The target is a DUF2007 domain-containing protein from Cytophagales.

Target sequence: MDNWQPVFKDSSPVRVEIVKAILEENDIPAVVLNKQESVYKLHGAYEVLVPKNEFLKAINIVKNEITF

Starting nanobody, numbered sequentially along the chain: QVQLQESGGGLVQPGGSLRLSCAASGFTFGDYDMSWVRQAPGEGREWVSYIAANGDDIYYADSVKGRFTIARDNVKNTLYLLMDSLKSDDTAVYYCARDDFGGTSFPGNPGEMVWGQGTQVTVSS

A model of the two together, with the target as the first chain:
């Protein structure tokens, strides 16, 4: 995953799949990663990753357009 | 008492340059990713640049690529934005932001992001 960057992290698998779908609707490839071995194991550890060249486009969508 | 304080804004002609600074206190600066975010009158917020805690990963919005340079000094607890070739479209209040993409927080949650007061950049002939 050297060319991929997290843009959203959450404990809810439902919320991360919604974020992934919205990014894909905007032509941004996105993947969900379950990080069970991380220091985050106290809570849910899902991440949505995008290619590095899409990072700030994705951030602007996630932070401005997606509300739960 | 986490604090971020931006400075270095001002009035500049098109084609001019500015250097913004953000002084951080009340937290371990080198542990956090940082962003510059701008907001023009009547518009939403735009994340224009992002830098990882260790400085290795740096990102720019397409609107500023090749003109802006983000940097951090983890010894001085300071974030910088070097702005060259300024255009009227760059007129905005610029905020330094500590961003947490992965805690239990969602990016739109006001209690999870730390912002400075902002510094005004005005590009006008």
């Amino acid at each position: 995953m050297d060319n991929w960057q997290p843009v959203f992290k959450d404990s809810s698998p439902v919320r991360v799949e919604i974020v992934k779908a919205i990014l894909e609707e905007n032509d941004i490839p996105a993947v969900v990663l379950n990080k069970q071995e991380s220091v985050y194991k106290l809570h849910g550890a899902y991440e949505v990753l995008v290619p590095k060249n899409e990072f700030l486009k994705a951030i602007n969508i996630v932070k401005n357009e997606i509300t739960f | 008492q986490v604090q971020l304080q931006e400075s270095g804004g001002g009035l500049v002609q098109p084609g001019g340059s500015l250097r913004l600074s953000c002084a951080a206190s009340g937290f371990t600066f080198g542990d956090y990713d940082m962003s510059w975010v701008r907001q023009a009158p009547g518009e939403g917020r735009e994340w224009v640049s992002y830098i990882a805690a260790n400085g290795d990963d740096i990102y720019y919005a397409d609107s500023v690529k090749g003109r802006f340079t983000i940097a951090r000094d983890n010894v001085k607890n300071t974030l910088y934005l070097l702005m060259d070739s300024l255009k009227s479209d760059d007129t905005a209040v610029y905020y330094c932001a500590r961003d947490d993409f992965g805690g239990t927080s969602f990016p739109g949650n006001p209690g999870e992001m730390v912002w400075g007061q902002g510094t005004q950049v005005t590009v006008s002939s």

All structures and binding effects described here are computed estimates that only experiments could confirm.

The first variant, F101L/F106Y, changes the binder's CDR3. F101 rests against target I59 and K63 and shares a backbone hydrogen bond with K9, while F106 lies on target F8, I66 and F68. By the model, the variant is more likely to bind, and it becomes the running best. L101 keeps the backbone bond but now sits against target P6, V7 and K9. Y106 moves to target K9, D10 and A45, and the binder's S105 gains a hydrogen bond to target S11. The loop probably fits the target's strand better, though either mutation could be responsible.

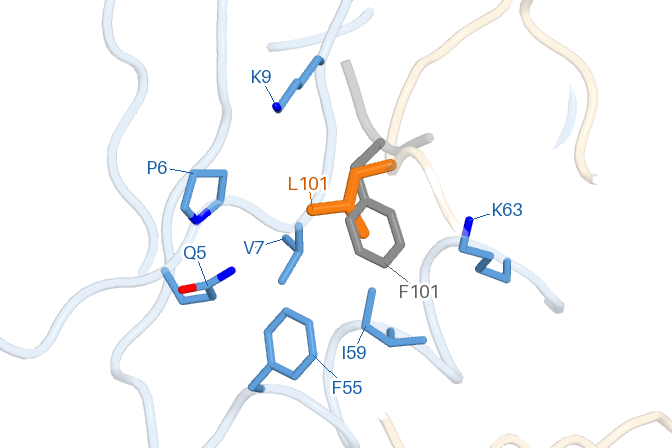
F101L is shown with the old side chain gray, the new one orange, and target residues including P6, V7 and K9 blue. Throughout, dashed lines are the polar contacts of just the one model drawn; the text follows the consensus of the predictions, so the two can differ.

Y59F/L101Y/M113D alters L101 on that strand, Y59 in CDR2, which contacts target K52, F55 and L56, and M113 in CDR3, which leans on target K63. The model finds binding less likely. F59 keeps the same neighbors, D113 forms a salt bridge with K63, and Y101 retains its packing without the backbone bond. These contacts do not clearly explain the decline.

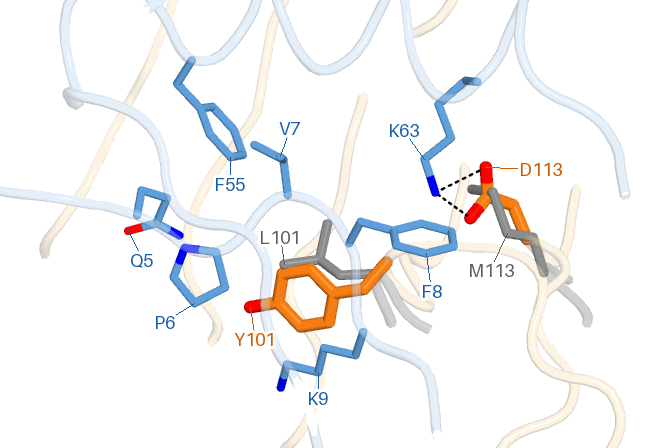
L101Y and M113D appear with target P6, V7, K9 and K63.

S105F/P107I/P110T lies further along CDR3. S105 hydrogen-bonds to target S11 and R15, P107 grazes S11 and G44, and P110 has no lasting contact. This variant is predicted to be less likely to bind. The binder shifts, F105 and I107 only brush target K63 and F68, and Y106 loses its packing. Hydrogen bonds seem to have been traded for hydrophobic bulk that finds little to cover.

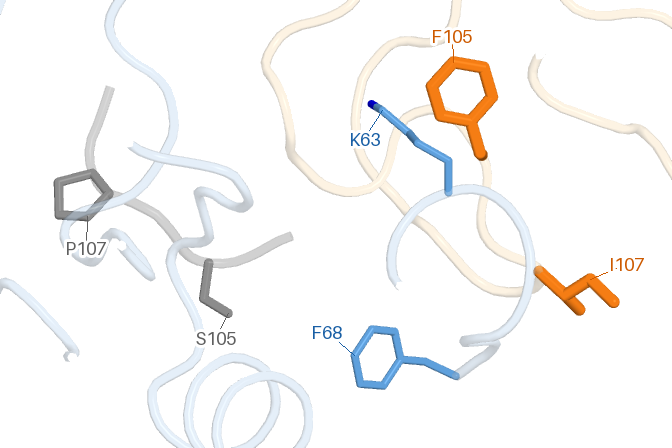
S105F and P107I are drawn with target K63 and F68, the old binder overlaid on the new pose.

Y59E/Y106F puts an acid where Y59 meets target K52, F55 and L56, and removes the hydroxyl from Y106, beside K9, D10 and A45. Binding becomes far less likely, by the model. No reliable placement emerges, but a charged side chain is plausibly a poor partner for the nonpolar F55 and L56.

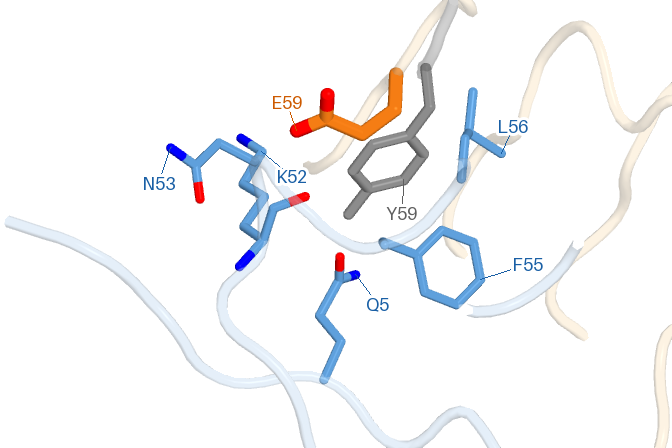
Y59E is shown with target K52, F55 and L56.

Y59M/G103Y/P107Y replaces the same Y59 ring, the lightly engaged P107, and G103, whose backbone pairs with that of target K9. The model rates it far less likely to bind. The complex is too uncertain to show whether the lost ring or the altered loop is to blame.

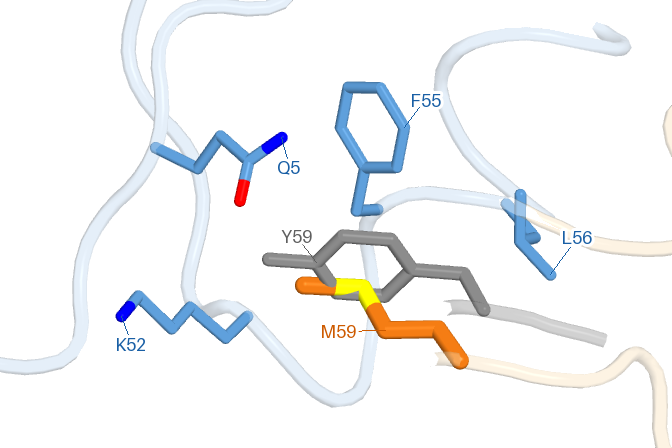
Y59M appears with target Q5, K52, F55 and L56.

Y59F/D99N/G103M again changes Y59 on the target helix and G103 on the strand, along with D99, the CDR3 salt-bridge partner of target K63. It too is far less likely to bind in the model, which cannot settle on a pose. Neutral asparagine cannot keep the salt bridge, a possible cause that is not tested alone.

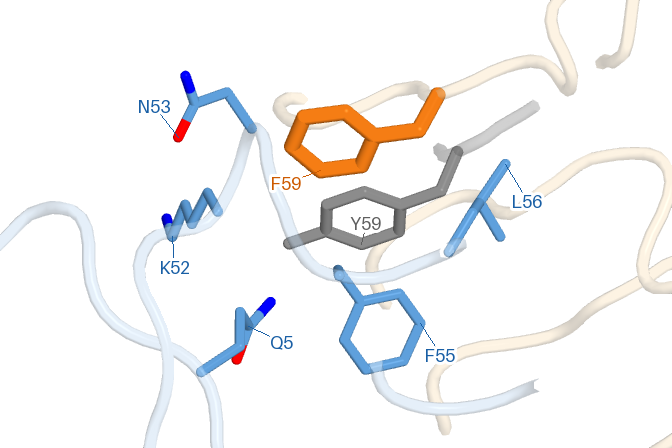
Y59F is drawn with target Q5, K52, F55 and L56.

L101E/S105F/P107I replaces the leucine on target P6, V7 and K9, the serine bonded to S11 and R15, and the proline near G44. The prediction is that it is less likely to bind. In a shifted pose, E101 holds no steady contact, F105 and I107 touch only lightly, and the binder's G103 loses its bond to K9. The loop appears to lose its alignment with the strand.

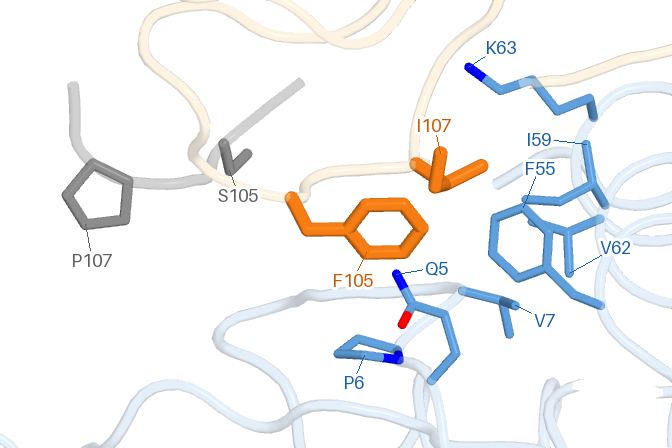
S105F and P107I appear with target V7, I59 and K63, the old binder overlaid on the new pose.

L101P/M113T changes that leucine and the methionine resting on target K63. By the model, it is about as likely to bind as the running best, which stays in place. P101 still covers target P6 and V7 but, lacking an amide hydrogen, cannot donate a backbone hydrogen bond, and the link to K9 is gone. T113 only grazes K63. This suggests that neither that bond nor the methionine is essential.

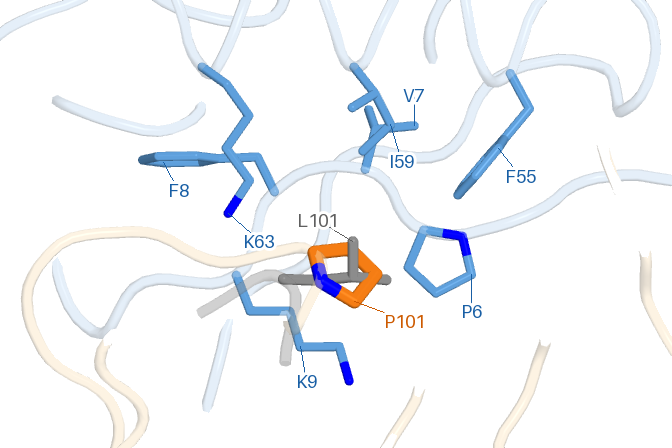
L101P is shown with target P6, V7, F8 and K9.

A52T/G103S changes a CDR2 alanine with no regular contact and the glycine paired with target K9. The model judges this variant more likely to bind, and both mutations carry forward. S103 keeps the backbone pairing and adds a hydrogen bond to target D10, while T52 just reaches Q5. The new bond is the likelier explanation, although the mutations are not separated.

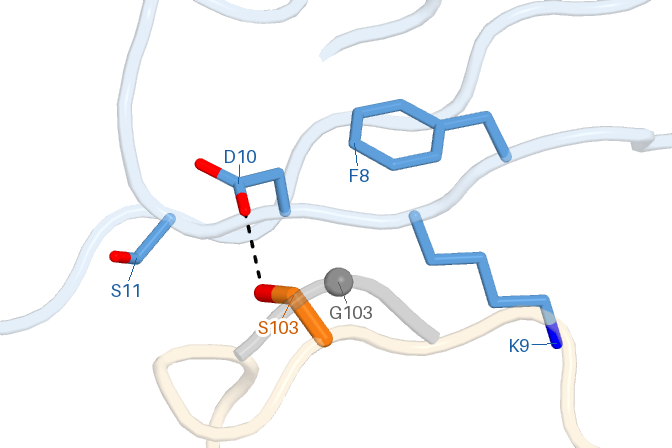
G103S appears with target F8, K9, D10 and S11.

Next comes Y59F/G102L/S103W. In the running best, Y59 hydrogen-bonds to target Q5 as well as covering the helix, G102 skims K9, and S103 bonds to K9 and D10. The variant is far more likely to bind, by the model, and becomes the running best. W103 preserves the backbone pairing while spreading over target F8, D10, R15 and F68, and L102 lies against K9. F59 keeps its packing without the Q5 bond, and the binder's R45 loses a bond to the target K63 backbone. The added burial in CDR3 probably outweighs these losses, since a broad indole suits both aromatic neighbors and arginine.

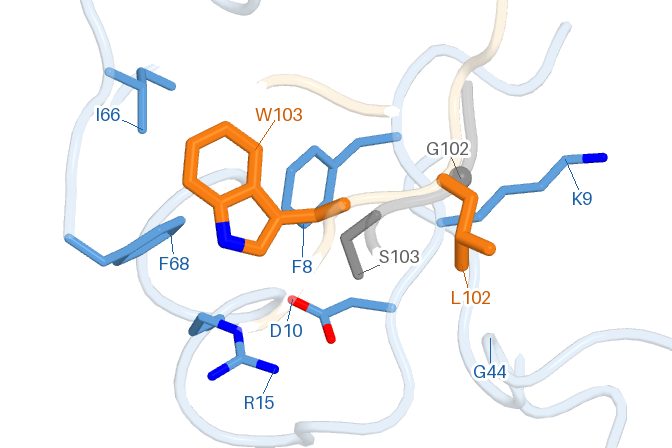
S103W and G102L are drawn with target F8, K9, D10, R15 and F68.

F59W/L101Q enlarges the ring on target Q5, K52, F55 and L56 and puts a polar residue at the P6 and V7 contact. Modelled binding is less likely. W59 adds a hydrogen bond to the K52 backbone, but the binder moves, Q101 merely brushes target K9, and W103 leaves target F8. Glutamine may be a poor substitute on this nonpolar patch.

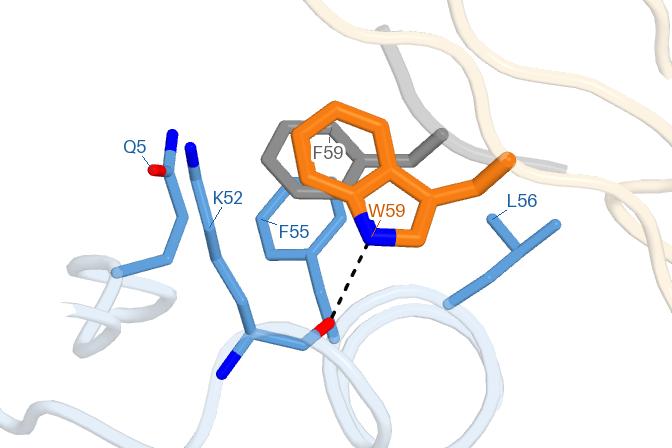
F59W is shown with target Q5, K52, F55 and L56.

In CDR2, Y50V/D57L replaces a tyrosine against target F55 and an aspartate salt-bridged to target K52. The model makes this pair far less likely to bind. V50 reaches F55 and L56, but L57 hardly engages, and the shifted pose pulls the binder's L101 off the strand. The salt bridge, the ring or both may help orient the binder.

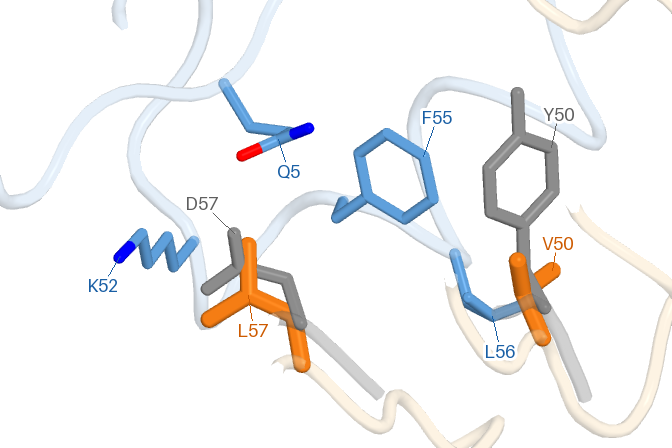
Y50V and D57L appear with target Q5, K52, F55 and L56.

L101D/L102G/W103G removes the hydrophobic side chains covering target P6 through D10, R15 and F68. The result is less likely to bind, according to the model. In a changed pose, D101 forms a salt bridge with target K9, and the glycines pair with the F8 and K9 backbone. These polar contacts apparently do not repay the lost packing.

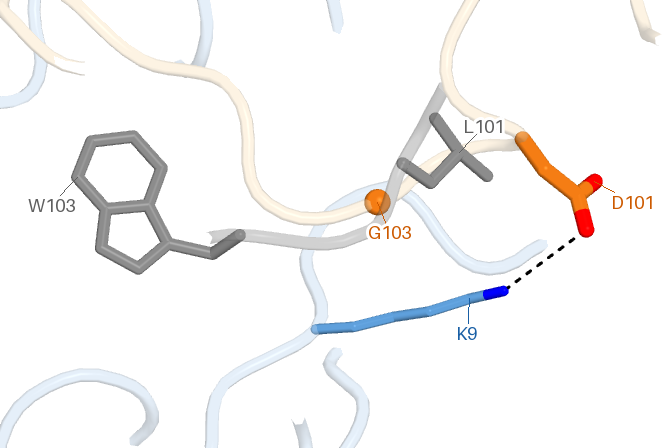
W103G and L101D are drawn with target K9, the old binder overlaid on the new pose.

D57I/F59W changes the acid paired with target K52 and the nearby ring on F55 and L56. By the model, binding is far less likely. I57 lands on F55, while W59 moves along the target helix to I59, N60 and K63, and the binder's framework residues R45 and W47 lose contacts there. Without the salt bridge, the larger ring may favor a different seat.

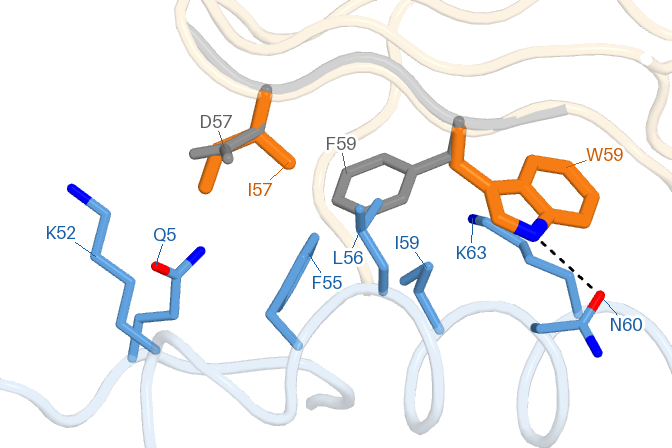
F59W and D57I appear with target F55, I59, N60 and K63, the old binder overlaid on the new pose.

D57E/L101S lengthens the acid facing target K52 and shrinks the leucine on P6, V7 and K9. It comes out less likely to bind in the model. E57 keeps the salt bridge, but S101 has no stable contact, the pose changes, and W103 comes off target F8. Loss of the leucine's packing seems the likelier cause.

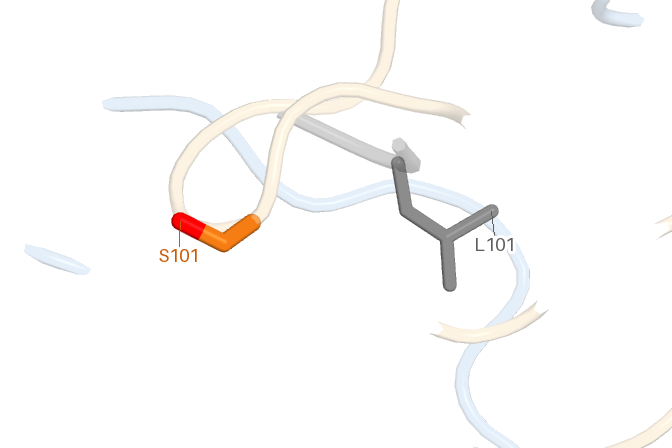
L101S is shown with the old binder overlaid on the new pose and no target residue near enough to draw.

L101T/W103G replaces the same leucine and the tryptophan covering target F8, D10, R15 and F68. The model considers it far less likely to bind. T101 only skims target K63 and G103 makes no steady contact, suggesting that CDR3 has lost its main anchors.

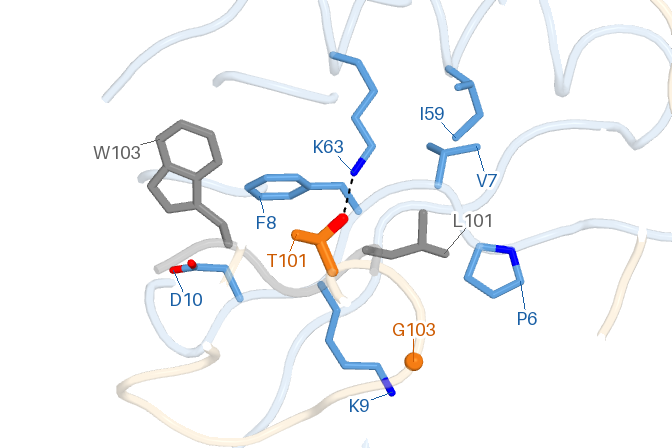
L101T and W103G are drawn with target P6 through D10, I59 and K63.

D57F/F59M puts a ring in place of the acid paired with target K52, and a flexible chain in place of the ring on Q5, K52, F55 and L56. Predicted binding is far less likely. F57 lies against Q5, K52 and F55, M59 retains only F55 and L56, and the binder's D100 loses its backbone bond to target K63. Nonpolar contact at K52 seems not to replace charge pairing.

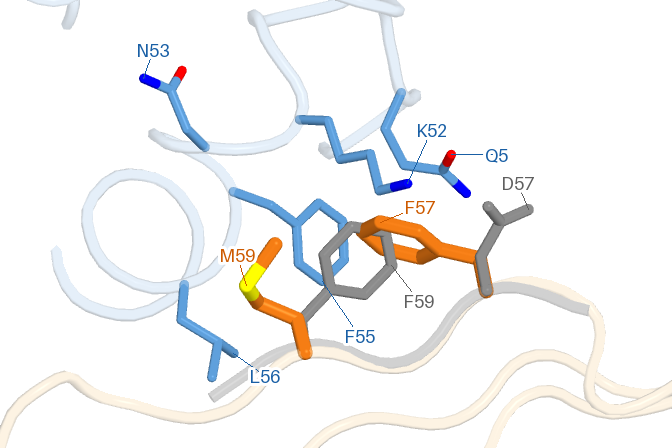
F59M and D57F appear with target Q5, K52, F55 and L56.

The best design overall carries A52T/Y59F/F101L/G102L/G103W/F106Y. By the model, it is far more likely to bind than the start, and its interface is predicted with confidence.

Final sequence: QVQLQESGGGLVQPGGSLRLSCAASGFTFGDYDMSWVRQAPGEGREWVSYITANGDDIFYADSVKGRFTIARDNVKNTLYLLMDSLKSDDTAVYYCARDDLLWTSYPGNPGEMVWGQGTQVTVSS

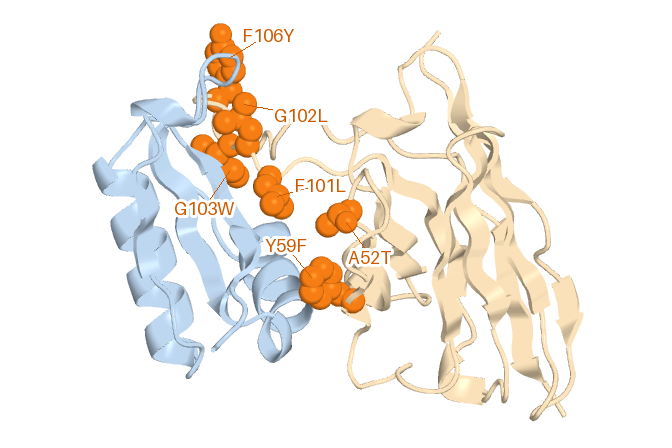
The final complex is shown with the target pale blue, the binder pale orange, and side chains that differ from the start as orange spheres.

The predictions favor a binder that holds both the target's strand around K9 and its helix from K52 to N64, although every variant combines mutations, so preferences at single positions are inferences. Along the strand, they favor a compact nonpolar residue at binder position 101 for target P6 and V7, and leucine at 102 against K9. Position 103 does best with tryptophan, which covers target F8, D10, R15 and F68 while its backbone pairs with K9.

Along the helix, they favor acids at binder positions 57 and 99 for target K52 and K63, with Y50 and phenylalanine or tyrosine at 59 around target F55. The binder's framework completes the surface, with W47 on target I59, N60 and K63 and R45 bonded to N64. The predictions argue against polar replacements at binder position 101, hydrophobic ones at 57, glutamate, methionine or tryptophan at 59, and the S105F/P107I pair. They also disfavor variants that neutralize D99 or reduce W103 to glycine.